The target is a LAGLIDADG homing endonuclease domain-containing protein from Alphaproteobacteria: MDTGVIFWHRADERAFFEWLERISCVESVKGEGQRGLVVRLKRRPGQDDLRQFLALAHRYGLEMSKFAKFETNANRDWFRDPKMFWYKQVFGGASSTN

The starting design was an 85-residue minibinder: NNNKYESIQYPGMSKDSPKPYSKEERISHLKEYRKRIKKFLKYAKKNFGTEDGKWYKRKVKQHSRYLKKVEKLLKKVQKELAAEQ

The two are predicted to dock like this:
């Protein structure tokens, strides 16, 4: 699996994929060589789904800029809050509206 | 709704750098990733004789490839940053 994540034990790798696969909106998870981790969604992430993605990506050091596309009017107040641990990694520390 | 495959990678590994990351930030992330890979390779080689030895051998091979890619990308981004100054 070419995810780019460093797993220090086989159990850690198992826990990572088990967590990711249990997120409600996730249909499947695959490592696809140089494309890295590929997560197929059966629907748009709900608020808890997005929070889990953010937490998991933060814990494992995953690239987070692609989560920006999940912004909605309903989640903007918390998702685009510059005080959140994910803000710079998702939005680059600058407003995307510029 | 978006049912397509999504790619998730370690920050700074993509050759098409995400716009939210400056070149300085990409270099910092790549250096941290390189450091973590080297530490892992040292640890993993000590574990070839354990019950998960085959798993560690596979990871050493995989992460040795990542280390080479990280070093190439780091050199590229550093060269690009220097050209901007």
């Amino acid at each position: 699996m070419d995810t780019g994540v460093i797993f220090w034990h086989r159990a850690d790798e198992r826990a990572f994929f088990e967590w990711l696969e249990r997120i409600s909106c996730v249909e499947s998870v695959k490592g696809e060589g140089q494309r890295g981790l590929v997560v197929r969604l059966k629907r748009r992430p709900g608020q808890d789904d997005l929070r889990q993605f953010l937490a998991l990506a933060h814990r494992y050091g995953l690239e987070m800029s692609k989560f920006a596309k999940f912004e909605t009017n309903a989640n903007r107040d918390w998702f685009r809050d510059p005080k959140m641990f994910w803000y710079k990694q998702v939005f680059g520390g600058a407003s995307s509206t510029n | 709704n978006n049912n397509k495959y999504e790619s998730i990678q370690y920050p700074g590994m993509s050759k098409d750098s995400p716009k939210p990351y400056s070149k300085e930030e990409r270099i910092s992330h790549l250096k941290e990733y390189r450091k973590r890979i080297k530490k892992f390779l040292k640890y993993a080689k000590k574990n070839f004789g354990t019950e998960d030895g085959k798993w560690y051998k596979r990871k050493v091979k995989q992460h040795s490839r990542y280390l080479k890619k990280v070093e190439k990308l780091l050199k590229k981004v550093q060269k690009e940053l220097a050209a901007e100054q």

The site had two main parts. The binder's short strand paired with the target strand carrying Leu37 and Val39, while its two helices lay against the target's N-terminal stretch, from Met1 to Glu13. All structures and outcomes here come from computational predictions of the interface, not from measurements.

Tyr10Pro, in the loop after the binder's strand, came out ahead of the start in the prediction. Tyrosine had rested on target Gly61, whereas proline only grazed that region. New contacts appeared at the target's N-terminus, so a stiffer loop may have helped indirectly. The swap was kept.

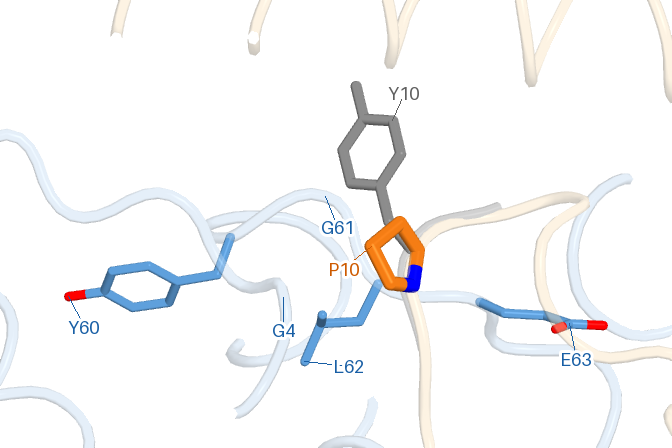
Tyr10Pro near target Gly4 and Tyr60 to Glu63, with the old side chain gray, the new one orange and target residues blue. In every panel, a dashed line is a polar contact in that particular model; a bond that most other predictions lack is treated as absent in the text.

Glu6Ile in the strand, with Tyr66Ile in the second helix, was expected to enhance affinity further. Position 6 kept its backbone hydrogen bond to target Val39 and traded a salt bridge with Lys69 for packing against Phe53, Phe67 and Phe70. Position 66 lost its hydrogen bonds. Covering the aromatic patch seems the likelier benefit, though neither swap was tested alone. Both were carried forward.

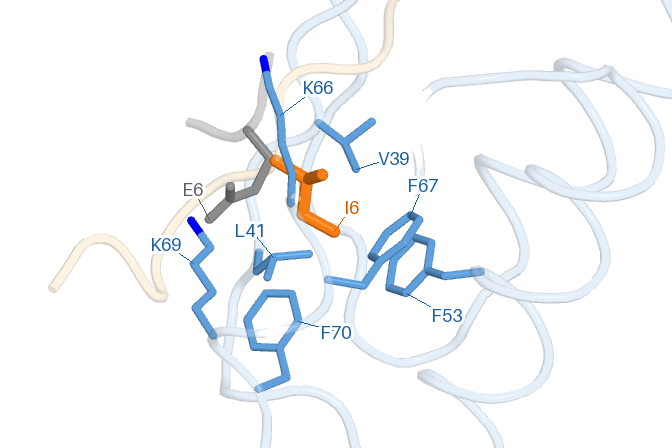
Glu6Ile among target Val39, Phe53, Phe67, Lys69 and Phe70.

Lys39Phe and Lys59Val, one in each helix, fell far behind the best design so far in the prediction. Position 39 lost its contact with target Trp8, position 59 lost its salt bridge to Glu13, and the binder shifted. Valine has neither the reach nor the charge to replace that bridge.

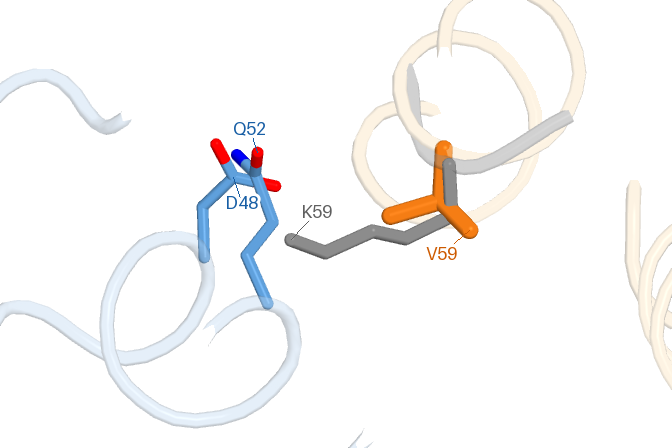
Lys59Val near target Asp48 and Gln52, with the old binder overlaid on the new pose.

Lys59Ser with Arg65Tyr, both in the second helix, was expected to reduce affinity sharply. The swaps removed the positive partners of target Glu13 and Asp2, and the binder could no longer be placed reliably. Two poor mutants now shared the loss of Lys59, although neither isolated it.

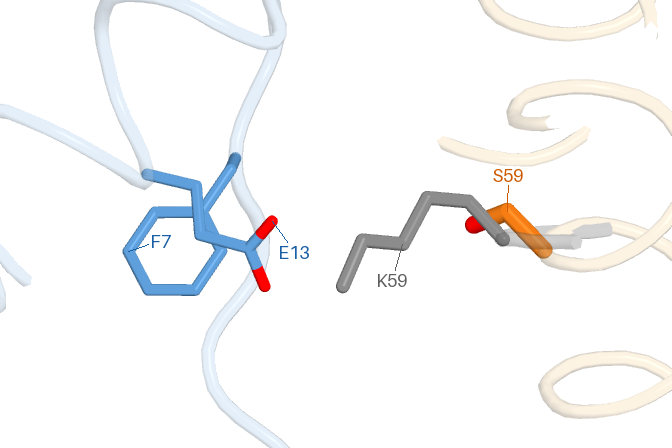
Lys59Ser near target Phe7 and Glu13, overlaid on the earlier design's pose.

The loop swaps Asn3Tyr and Pro20Ile came out ahead in the prediction. Tyr3 added target Arg43 to the existing contacts with Arg44 and Phe70. Ile20 settled against target Ser65 and formed a backbone hydrogen bond with Ala94, where proline had made no lasting contact. Either larger side chain could have helped, and both joined the best design so far.

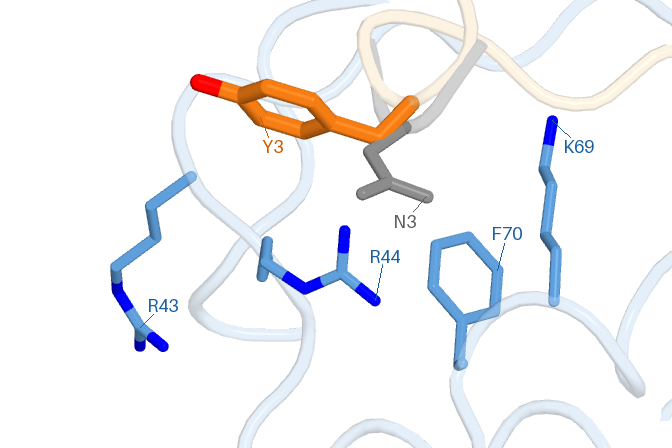
Asn3Tyr beside target Arg43, Arg44, Lys69 and Phe70.

Predicted affinity dropped with Tyr3Ser plus the first-helix swap Phe40Asp. Serine gave up the tyrosine's packing, while aspartate still touched target Ile6 but lost Trp8. Removing either ring, or putting a charge against that hydrophobic surface, could explain the drop.

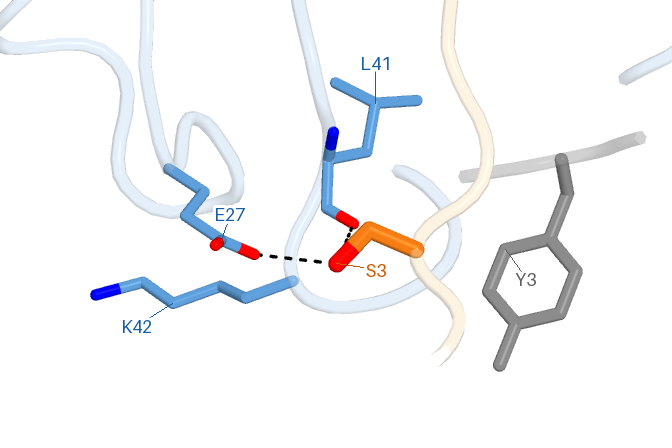
Tyr3Ser near target Glu27, Leu41 and Lys42, with the old binder overlaid on the new pose.

Gln9Phe, just past the strand, left the prediction about level and was not kept. The ring lay against target Gln34 instead of hydrogen bonding to it. The backbone bond to target Glu63 survived, which may explain the tolerance.

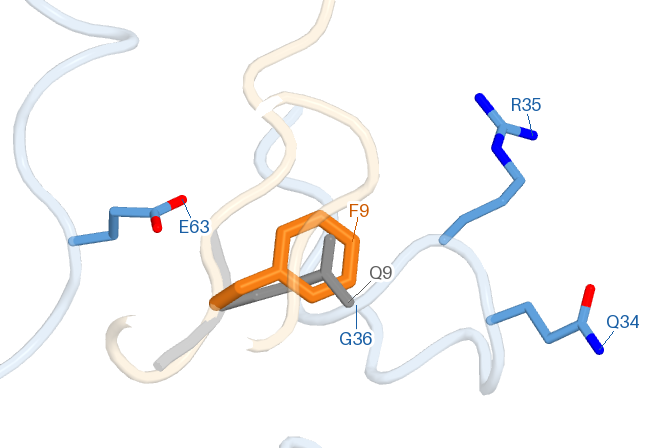
Gln9Phe beside target Gln34, Arg35, Gly36 and Glu63.

Ser7Glu in the strand and Trp55Glu in the second helix came out far behind in the prediction. Glu7 gained a salt bridge to target Arg35, but the tryptophan's broad contact with target Phe7 through Arg10 and Glu13 vanished, and the binder moved. Glutamate probably suits that spot poorly, being smaller and charged like Glu13.

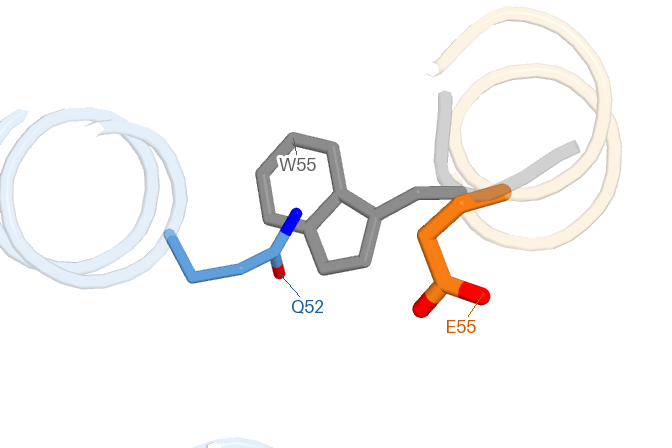
Trp55Glu near target Gln52, with the old binder overlaid on the new pose.

Ser22Met, in a loop, and Arg65Lys together had little expected effect on affinity. Neither residue at position 22 engaged the target consistently. Lys65 let go of target Asp2, suggesting that this salt bridge was dispensable.

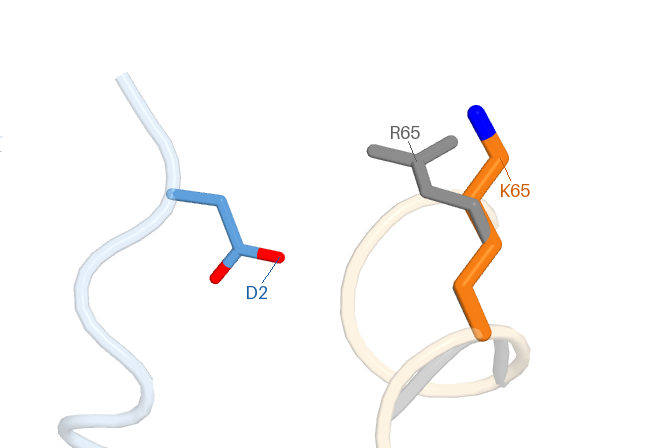
Arg65Lys near target Asp2.

Lys4Asp, just before the strand, with Phe40Leu roughly tied the best design so far in the prediction. Asp4 kept the backbone bond to target Leu41 and added a salt bridge to Lys69. Leu40, unlike the earlier aspartate, still covered target Ile6 and Trp8, so a hydrophobic side chain may suffice there.

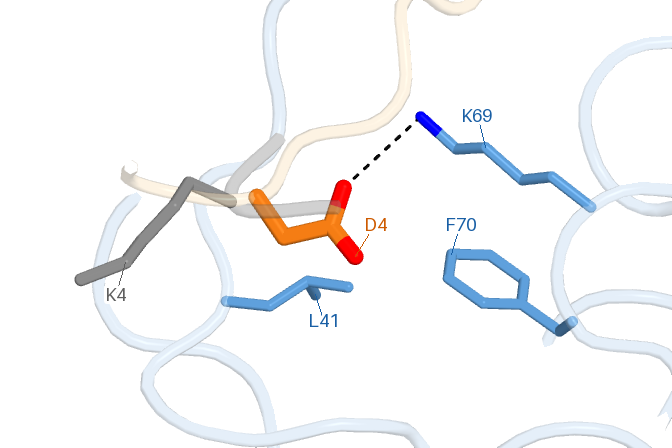
Lys4Asp beside target Leu41, Lys69 and Phe70.

The strand swap Ile8Leu, paired with Arg65Lys, left predicted affinity essentially unchanged. Leucine preserved the backbone pairing and extended its packing from target Leu62 to Leu20, Leu37 and Val39. The bridge to target Asp2 was again lost.

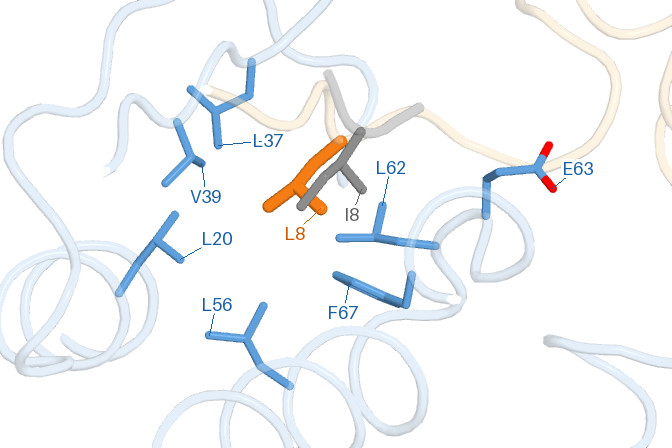
Ile8Leu among target Leu20, Leu37, Val39 and Leu62.

Tyr21Arg in a loop and Tyr33Gln in the first helix were expected to reduce affinity. Arg21 replaced packing and a hydrogen bond to target Glu63 with a salt bridge. Gln33 still bonded to the backbone of target Gly4 but lost Ile6. Polar contacts apparently did not make up for the rings.

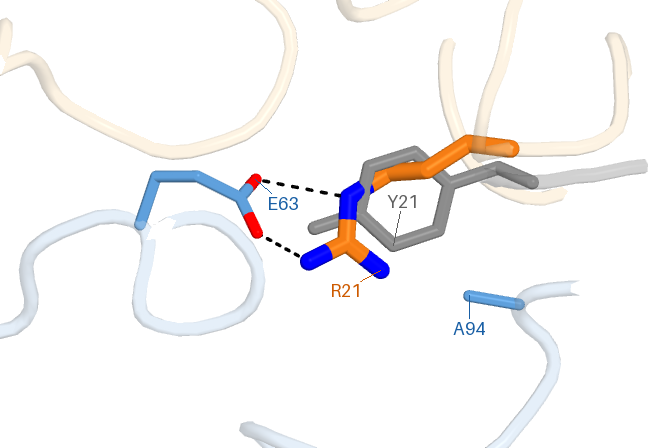
Tyr21Arg near target Glu63 and Ala94.

Lys4Leu with Tyr33Arg came out behind in the prediction. Leu4 retained the backbone bond to target Leu41. Arg33, like glutamine, held target Gly4 but lost Ile6, again suggesting that the tyrosine ring was useful.

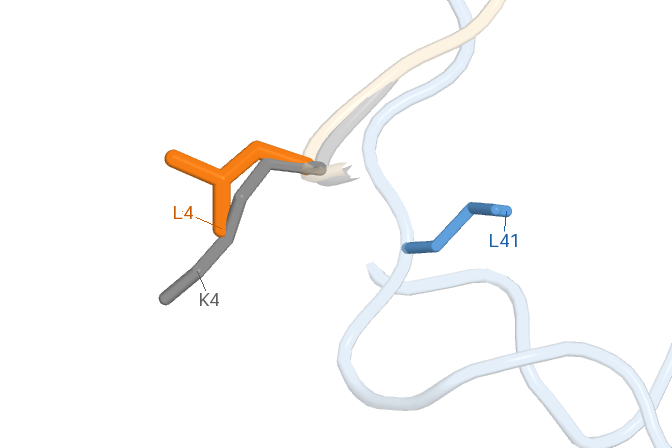
Lys4Leu beside target Leu41.

The prediction hardly moved for Lys4Arg with Arg65Ala. Position 4 still held target Leu41 through its backbone, as every residue tried there did. Alanine could not reach target Asp2, further evidence that this bridge mattered little.

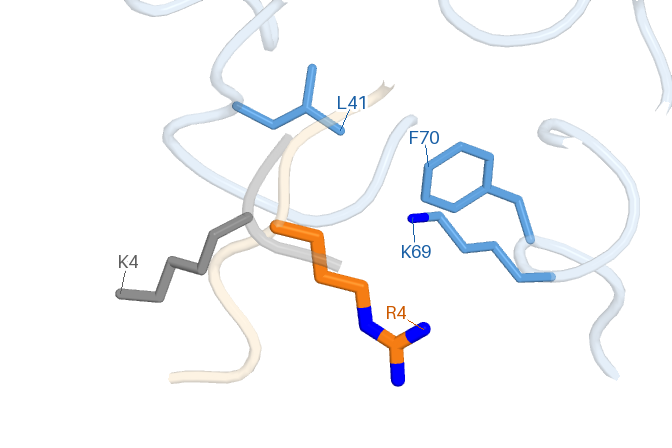
Lys4Arg beside target Leu41, Lys69 and Phe70.

Asn2Gly, near the binder's N-terminus, and Ile8Lys were expected to reduce affinity greatly. Position 2 lost its hydrogen bond to target Lys69, position 8 lost its backbone pairing with Leu37, and the binder shifted. A charge among the target's leucines is a plausible cause, though glycine's flexibility may have contributed.

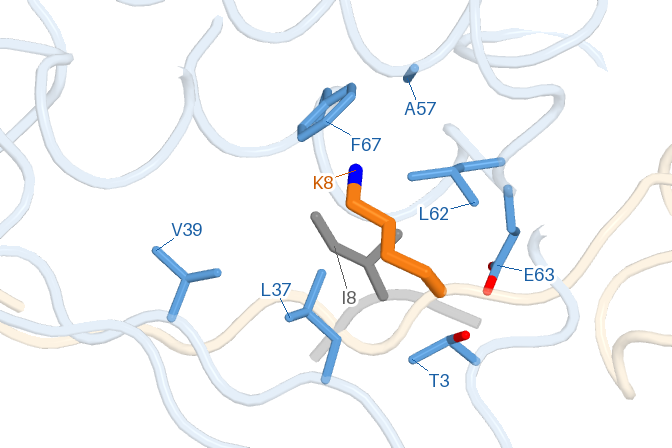
Ile8Lys among target Leu37, Val39, Leu62 and Phe67.

Gln62His and His63Tyr, neighbours in the second helix, fell behind in the prediction. Where glutamine had only brushed target Met1, His62 engaged Asp2 and Thr3. Tyr63 kept the hydrogen bond to the backbone of target Val5 and added one to Ile6. These contacts do not explain the decline.

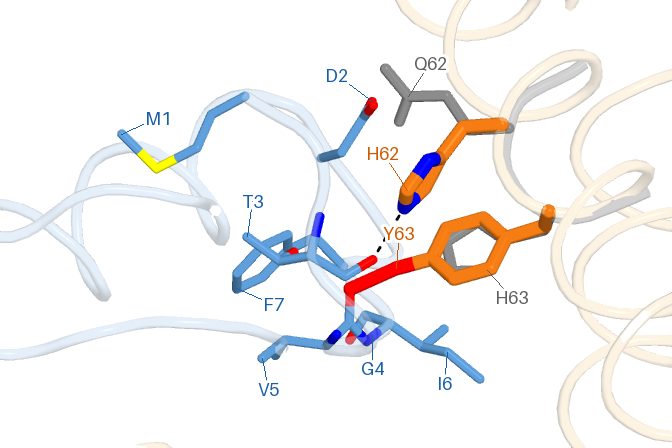
Gln62His and His63Tyr along target Met1 to Phe7.

The loop swap Lys19Leu made no appreciable difference to predicted affinity. Lysine had only skimmed target Ala94 and leucine found no steady partner, consistent with a peripheral position.

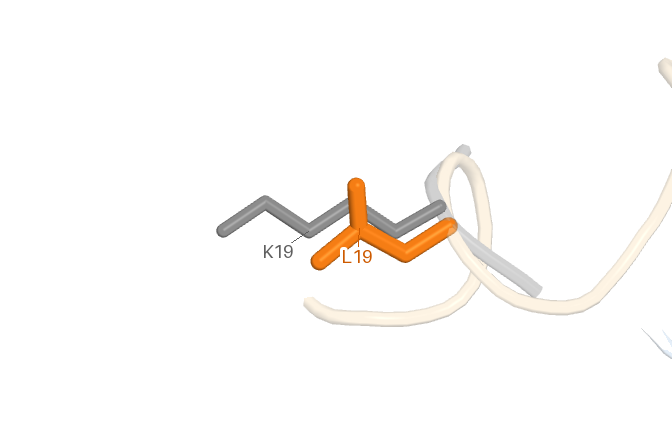
Lys19Leu, with no target residue close enough to draw.

The best design overall combined Asn3Tyr, Glu6Ile, Tyr10Pro, Pro20Ile and Tyr66Ile, and came out far ahead of the start in the prediction: NNYKYISIQPPGMSKDSPKIYSKEERISHLKEYRKRIKKFLKYAKKNFGTEDGKWYKRKVKQHSRILKKVEKLLKKVQKELAAEQ

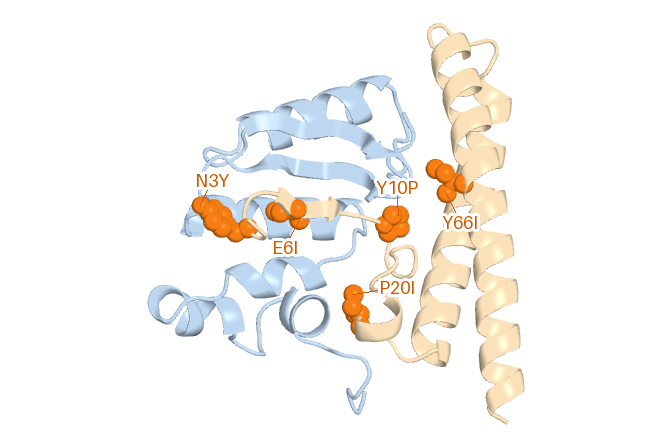
The final complex, with the target pale blue, the binder pale orange and side chains that differ from the start as orange spheres.

Against this target, the predictions favor backbone pairing from binder positions 4, 6 and 8 to target Leu41, Val39 and Leu37. Position 6 is best hydrophobic, facing the target's phenylalanines, and position 8 suits isoleucine or leucine. In the binder's loops, they favor Pro10 and, on evidence from paired swaps, Tyr3, Ile20 and Tyr21. Along the target's N-terminal stretch, they favor binder Tyr33, a hydrophobic residue at 40, the broad ring of Trp55, and Lys59 opposite target Glu13.

Binder positions 4, 9, 19, 22 and 65 appear to allow some variety. The predictions argue against a charge at 8, 40 or 55, a short neutral residue at 59, a polar replacement for the ring at 33, and the combination of His62 with Tyr63.